Engineer: The target is an HPt domain-containing protein from Psychrosphaera, possibly just one domain of it, and the site is a mostly helical surface with a short stretch of loop. The binder is a nanobody, numbered sequentially along its chain.

Target: MKNTFCVDDLIMNFEGLPEVMLIDALESYCSEAQVYITELRSADLETSVRHAHSVKTMSKMVGARFMATICEEFEKTEGSGKVKKEHILAHWPEVKIEIETYVASLKY

Starting nanobody: QVQLVETGGGLVQPGGSLRLSCTASGFTFGFSVWTWYRQAPGKQRELVAVISFTGRNTNYTDSVRGRFTISRDNTKNMVYLQMNSLKPEDTAVYYCNVVGLDSWGQGTQVTVSS

Co-folded model of the target and the binder:
Amino acid sequence: MKNTFCVDDLIMNFEGLPEVMLIDALESYCSEAQVYITELRSADLETSVRHAHSVKTMSKMVGARFMATICEEFEKTEGSGKVKKEHILAHWPEVKIEIETYVASLKY
Amino acid sequence: QVQLVETGGGLVQPGGSLRLSCTASGFTFGFSVWTWYRQAPGKQRELVAVISFTGRNTNYTDSVRGRFTISRDNTKNMVYLQMNSLKPEDTAVYYCNVVGLDSWGQGTQVTVSS
Repeated sequence: MKNTFCVDDLIMNFEGLPEVMLIDALESYCSEAQVYITELRSADLETSVRHAHSVKTMSKMVGARFMATICEEFEKTEGSGKVKKEHILAHWPEVKIEIETYVASLKY
Repeated sequence: QVQLVETGGGLVQPGGSLRLSCTASGFTFGFSVWTWYRQAPGKQRELVAVISFTGRNTNYTDSVRGRFTISRDNTKNMVYLQMNSLKPEDTAVYYCNVVGLDSWGQGTQVTVSS
């Protein structure tokens, strides 16, 4: 799969901050966004839009560009456009693995 | 669009305390990493404190560790800096900011002088 996690965005966003805060943000993203993703499958439309907004915001901070893009599209169209919540659900495991791999590389 | 407003600065004697507040208009940053910076005359702006978007993790520059506490209230979209045991070297303009944001408020002046 193509890399949809942009490390350059992450580094720019955290420029000048302690590395521990960058690592914490990535680990918190994986755990906190997972909660919203888990709830998304069974949520009604209003809740799904709010969750997409939350995942979009978290994704932008850490450089998860594709996740941010599809969450934003889902939010703006309220699920009536080309992006459905299944696209968000399907992409999440891929971006989570990419971020976890990157975090592991920093801890060595 | 996002506007940051720092308040709570003032003149205080050494050993005193102040609580700085940061408000933001253009709400959407409840899941953001917040920072406090300070800049003394003739010096570069330096990081003072940072708080994670869950609020669970904080970090501080060494010169303020144990004296300053950063905190957040996500329901009010506000961030605070409690400053205790103030020293003359803490004199500066203090600014809040958000990771990834490329704009700054006017800051709030803190002056520690006998």

How do they meet?

Analyst: The binder's CDR1 lies against target F14, Y36, M58 and M61, its CDR2 against P18, M21, D24, S28 and E32, and its CDR3 against N13 and F14. All structures and outcomes here are computed, so a predicted interface score judges each variant, with no assay behind it.

Engineer: Take binder changes T28G and F53H. T28 in CDR1 grazes target H53, and F53 in CDR2 rests on target S28 and E32.

Analyst: The variant ranks about the same, so the starting design stays. The new histidine hydrogen-bonds to E32, while the glycine has no steady contact. The effects could be small or could cancel.

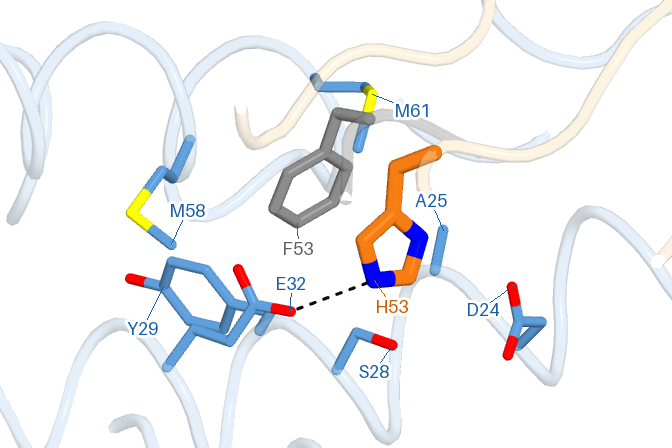
F53H near target D24, S28 and E32, with the old side chain gray, the new one orange and target residues blue. Dashes in these pictures mark polar contacts in a single prediction; some don't hold up in repeat predictions, and the text doesn't count them.

Engineer: What about F29L with S32G, in CDR1? F29 has no stable contact, and S32 only brushes target M61.

Analyst: The modelled interface improves, making this the current lead. Neither position gains a contact, but binder F53 and T54 now hydrogen-bond to target D24. The pair may let the loops settle differently, though neither change can be credited alone.

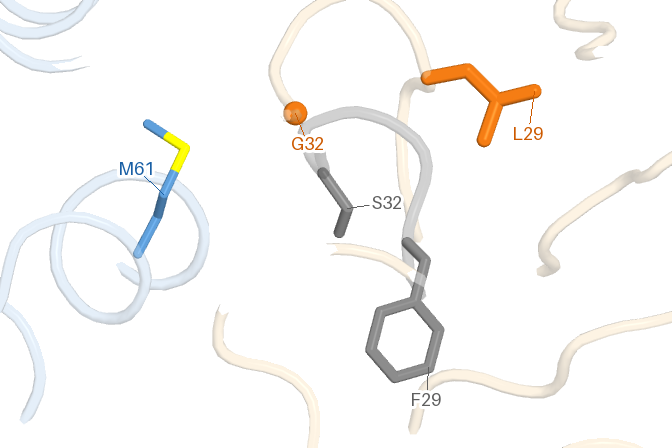
S32G and F29L, with target M61.

Engineer: Next are T54P and V99A. Binder T54 bonds to target D24 through backbone and side chain, and V99 in CDR3 touches target N13 and F14.

Analyst: Predicted binding is weaker. Proline, lacking both an amide hydrogen and a hydroxyl, loses D24, and alanine reaches only F14. Either loss could account for the result.

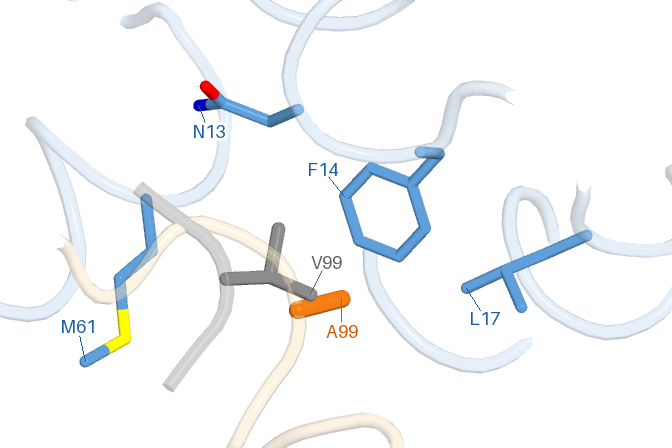
V99A beside target N13, F14, L17 and M61.

Engineer: And F53H alone? Binder F53 now contacts target S28, E32, M58 and M61, with a backbone bond to D24.

Analyst: This ranks higher and becomes the current lead. Histidine keeps the backbone bond and adds a hydrogen bond to E32, while binder F31 gains target S28, Y29 and M61. A polar ring probably suits the neighboring acid. The earlier tie may reflect T28G or the different CDR1 background.

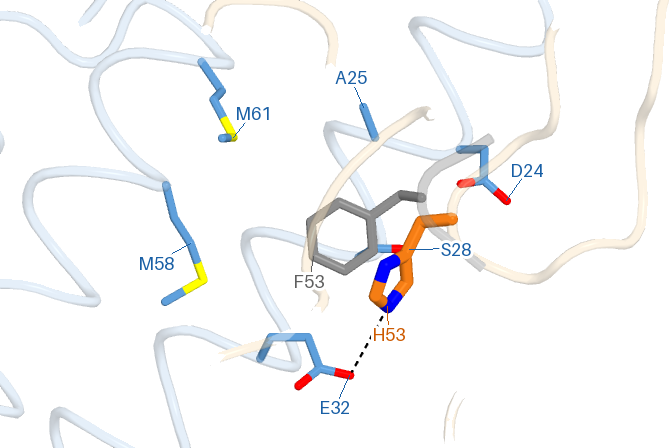
F53H among target D24, S28, E32, M58 and M61.

Engineer: How do F27I and S52D fare? F27 in CDR1 lies on target T57 and M61, and S52 in CDR2 sits against target D24.

Analyst: The modelled interface deteriorates. Isoleucine keeps the same partners, but the aspartate puts negative charge beside D24, and binder T54 loses its bonds there. Repulsion is the likelier cause, though the changes aren't separated.

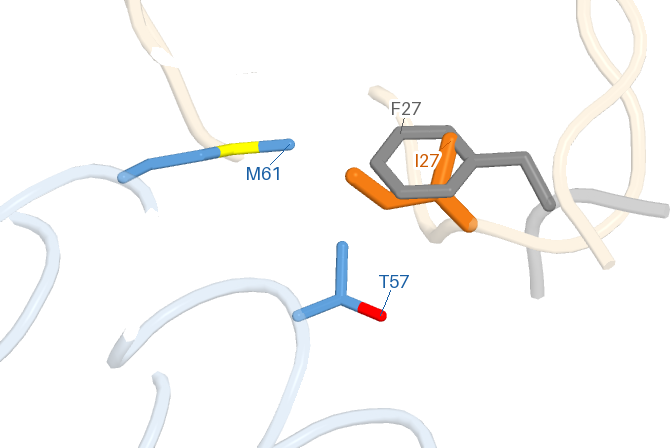
F27I next to target T57 and M61.

Engineer: V50I adds a methyl group in CDR2, where the valine meets target L17 and M21.

Analyst: It is inferior by the score. Isoleucine touches the same residues, while binder N59 loses target P18. The spot may already be full, so that extra bulk displaces a neighbor.

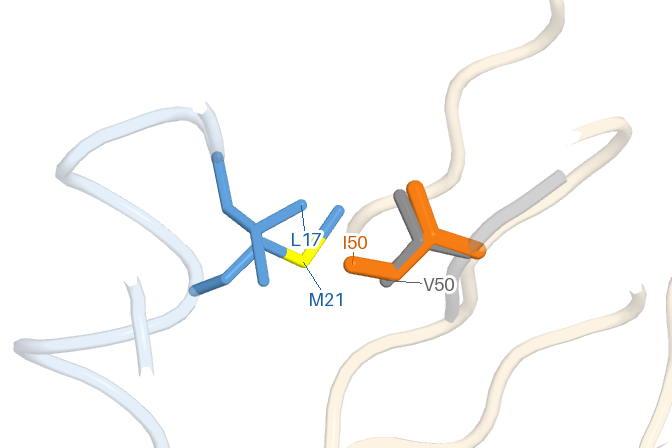
V50I with target L17 and M21.

Engineer: What does V33F do? That CDR1 valine nestles against target F14 and M21.

Analyst: Predicted binding is far weaker. The ring also reaches D24 and A25, but the pose shifts, and binder S52 and H53 lose contacts with D24. It seems too large for the space and pries CDR2 out of position.

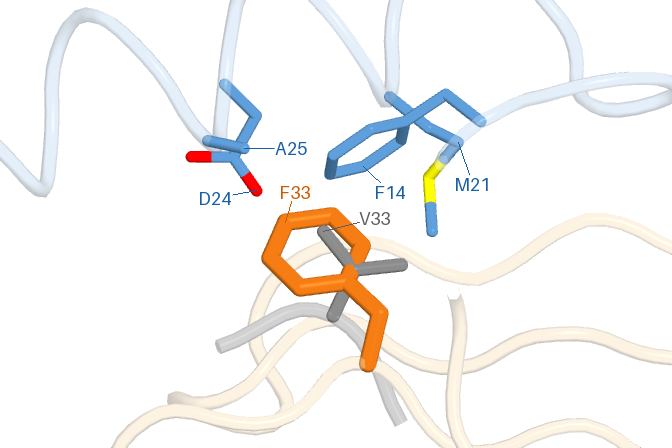
V33F among target F14, M21, D24 and A25.

Engineer: Then W34R, at a CDR1 position with no steady target contact.

Analyst: The ranking is essentially unchanged, and the current lead stays. Arginine finds no partner either. Binder V99 picks up target L17 and binder L101 picks up M61, without evident benefit.

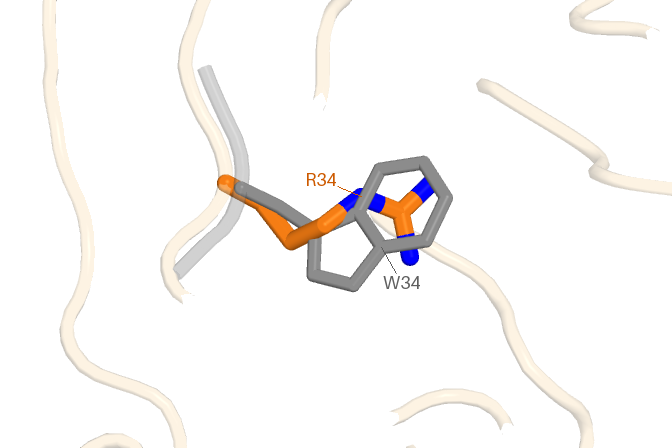
W34R, with no target residue near enough to draw.

Engineer: Consider F31L with N57L. F31 in CDR1 spans target S28, Y29, E32, M58, M61 and V62, and N57 in CDR2 touches target V20 and M21.

Analyst: That variant ranks lower. Binder L31 keeps M58 but otherwise moves to target Y36 and S54. Binder L57 adds D24, while binder S52 and H53 lose contacts with that acid. Losing the broad ring plausibly hurts, but so might a greasy group beside D24.

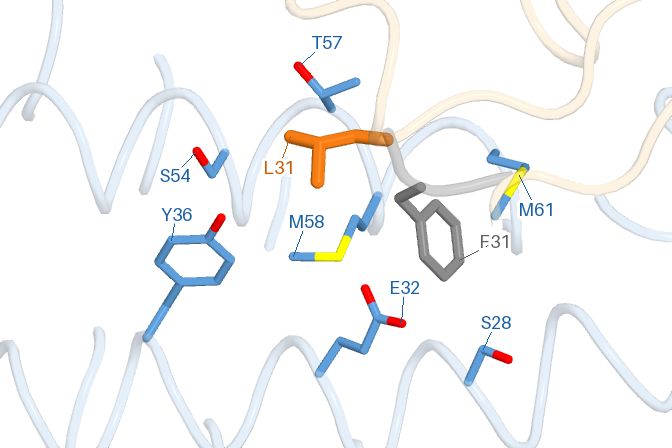
F31L near target S28, E32, Y36, M58 and M61.

Engineer: And L29Y? The binder's leucine has no consistent partner.

Analyst: The score puts it level with the current lead, which stays. Tyrosine makes no lasting contact either, so its ring apparently adds little.

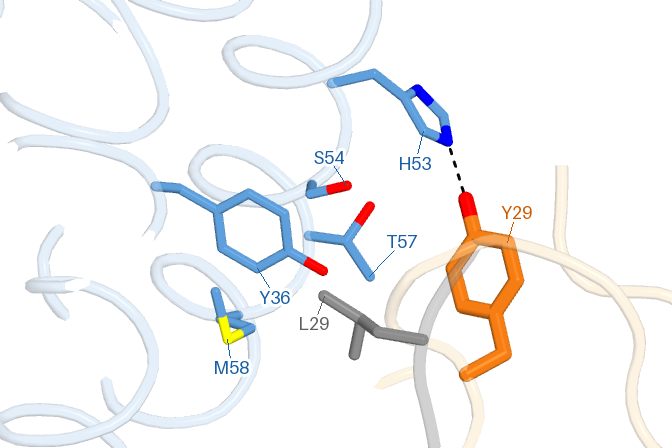
L29Y near target Y36, H53, S54, T57 and M58.

Engineer: L29F restores the original residue, and comes with R56K in CDR2. Neither old side chain holds on to the target.

Analyst: Predicted binding is about the same, and neither is kept. The replacements also lack steady contacts. This hints that S32G mattered more than F29L earlier, though the background differs.

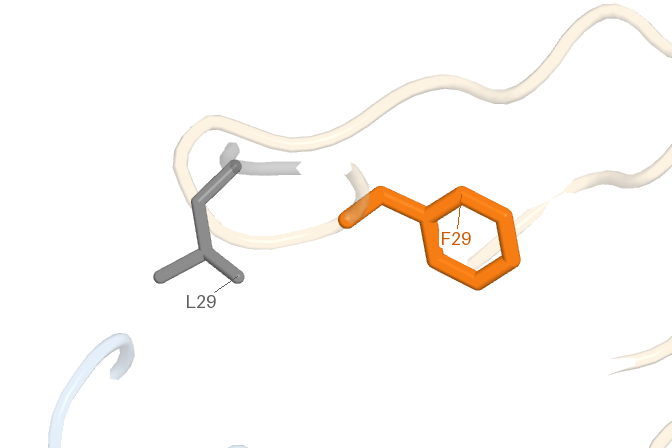
L29F, with the old binder laid onto the new pose and no target residue close enough to draw.

Engineer: What of W34K with N57D? Binder W34 has no regular partner, and N57 rests on target V20 and M21.

Analyst: This is superior by the score and becomes the current lead. Lysine makes no steady contact, aspartate keeps only V20, and binder V99 gains target L17. That gain also came with W34R, to no effect, so the contacts don't explain the result or say which change matters.

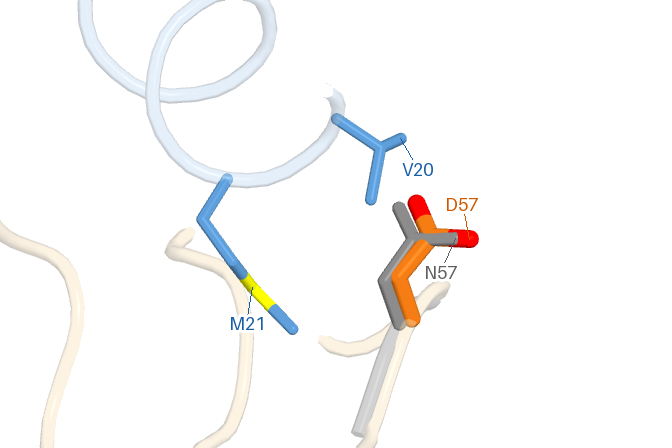
N57D beside target V20 and M21.

Engineer: Now F31I by itself. The phenylalanine still covers target S28, Y29, E32, M58, M61 and V62.

Analyst: The modelled interface deteriorates. Isoleucine retains only E32 and M58, and binder H53 loses its hydrogen bond to E32. Hydrophobicity alone seems insufficient: the flat ring probably both fills this patch and supports the histidine.

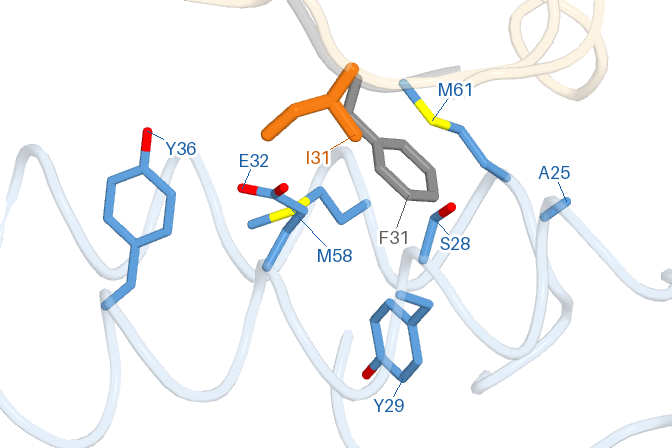
F31I among target S28, Y29, E32, M58 and M61.

Engineer: How about V99Y, where the binder's valine touches target N13, F14 and L17?

Analyst: It ranks lower. Tyrosine gives up N13 and hydrogen-bonds to the backbone of target E15, while binder V50 loses L17 and binder N59 loses P18. The new bond apparently doesn't repay the disturbance from a bulky ring.

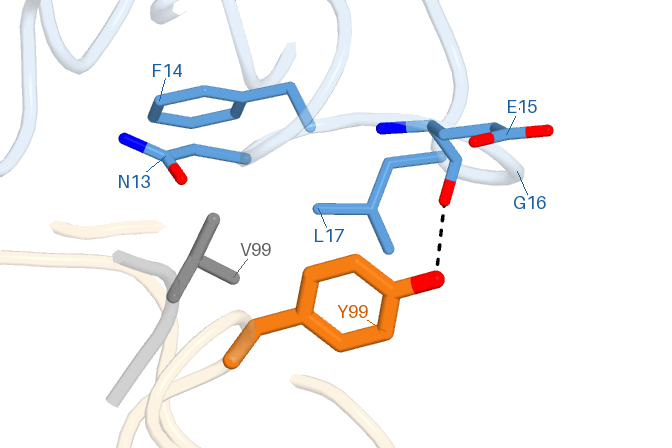
V99Y alongside target N13, F14, E15 and L17.

Engineer: Next is F27Q. In the current lead, binder F27 leans on target H53.

Analyst: The score shows no real difference, so it isn't adopted. Glutamine has no steady contact, while binder T28 picks up target S54. The ring looks dispensable here.

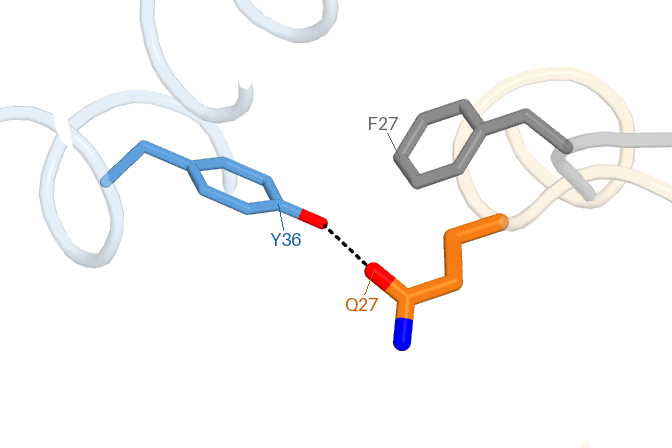
F27Q near target Y36, with the old binder laid onto the new pose.

Engineer: What happens with S52R, replacing the binder's serine against target D24?

Analyst: Predicted binding is much weaker, and the model cannot place the binder with confidence. Arginine might seem a natural partner for an acid, but there is probably no room for so long a side chain.

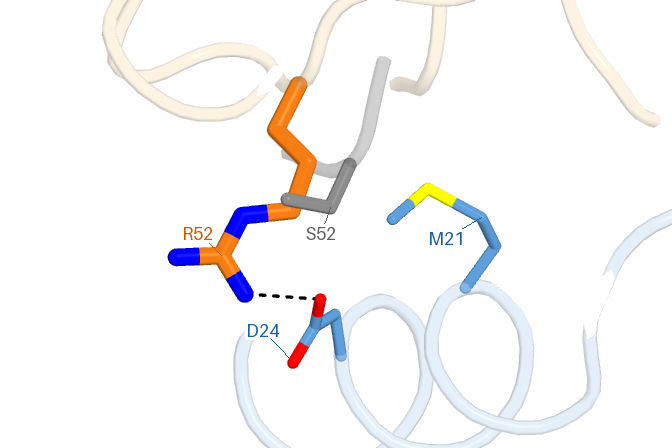
S52R with target M21 and D24.

Engineer: And F31G with S52L? Binder F31 covers the patch around target Y29 and M58, and S52 abuts target D24.

Analyst: The variant ranks far lower, with no reliable pose to read contacts from. Glycine removes the ring, and leucine puts nonpolar bulk by the acid. Either could be enough.

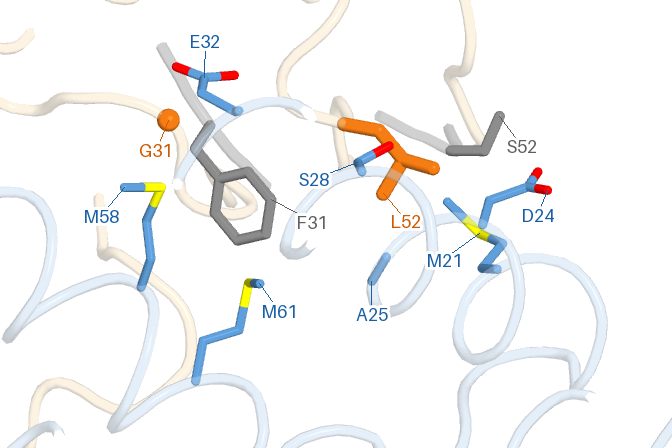
F31G and S52L, with target M21, D24, S28, E32, M58 and M61.

Engineer: Suppose F27Q comes with T58W. Binder F27 touches target H53, and T58 in CDR2 just skims target M21.

Analyst: The modelled interface is comparable, and the current lead stays. Glutamine only grazes target Y36 and S54, and tryptophan still just skims M21. Both positions seem peripheral.

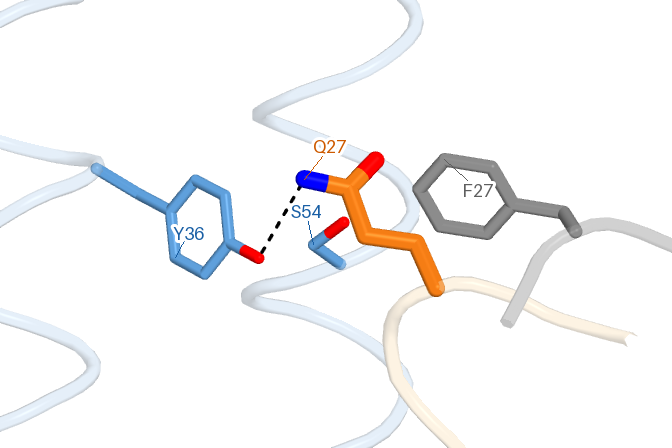
F27Q near target Y36 and S54, with the old binder laid onto the new pose.

Engineer: What about V33S with S52E? Binder V33 sits on target F14 and M21, and S52 on D24.

Analyst: It is far inferior by the score, and no dependable pose emerges. Serine presumably weakens the hydrophobic packing, while glutamate brings length and like charge toward D24. Their shares can't be separated.

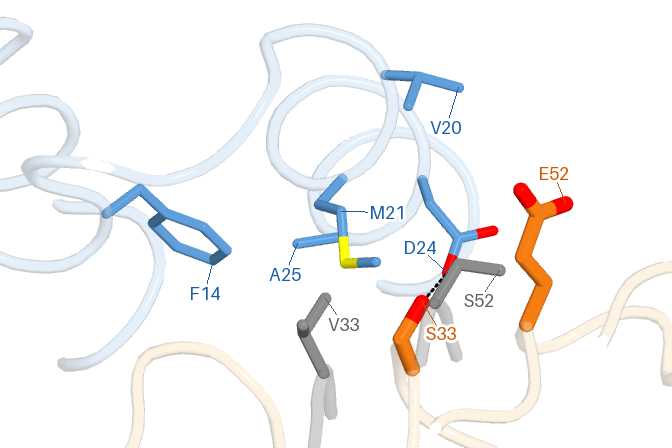
V33S and S52E, with target F14, V20, M21, D24 and A25.

Engineer: Which design is best overall?

Analyst: The one carrying F29L, S32G, W34K, F53H and N57D. It ranks far above the start, and its predicted interface is confident.

Final nanobody: QVQLVETGGGLVQPGGSLRLSCTASGFTLGFGVKTWYRQAPGKQRELVAVISHTGRDTNYTDSVRGRFTISRDNTKNMVYLQMNSLKPEDTAVYYCNVVGLDSWGQGTQVTVSS

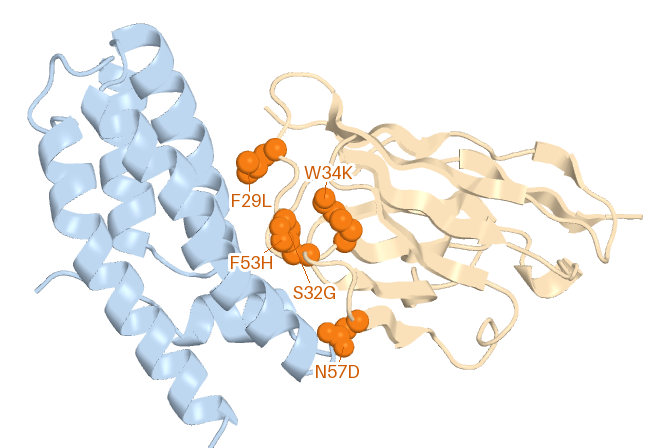
The whole final complex, with the target pale blue, the binder pale orange and side chains that differ from the start as orange spheres.

Engineer: So what does this target want from a binder?

Analyst: The predictions favor an aromatic ring at binder position 31, with phenylalanine spread over target Y29, M58, M61 and their neighbors. They favor compact hydrophobic residues at binder positions 33, 50 and 99, where valines cover target F14, L17 and M21 and each enlargement tried ranks lower.

At the target's acids, they favor small or polar CDR2 residues: S52 against D24, T54 hydrogen-bonding to it, and H53 bonding to D24 by its backbone and to E32 by its ring. Binder G32, K34 and D57 are worth keeping, though each arrived in a pair. Binder positions 27, 29, 56 and 58 look tolerant, even though L29 does touch target Y36, T57 and M58 in the final model.

The predictions argue against losing the ring at 31, crowding the valines, putting bulk or charge at 52, and probably proline at 54. An added contact seems a poor trade when it disturbs the binder's hold on D24.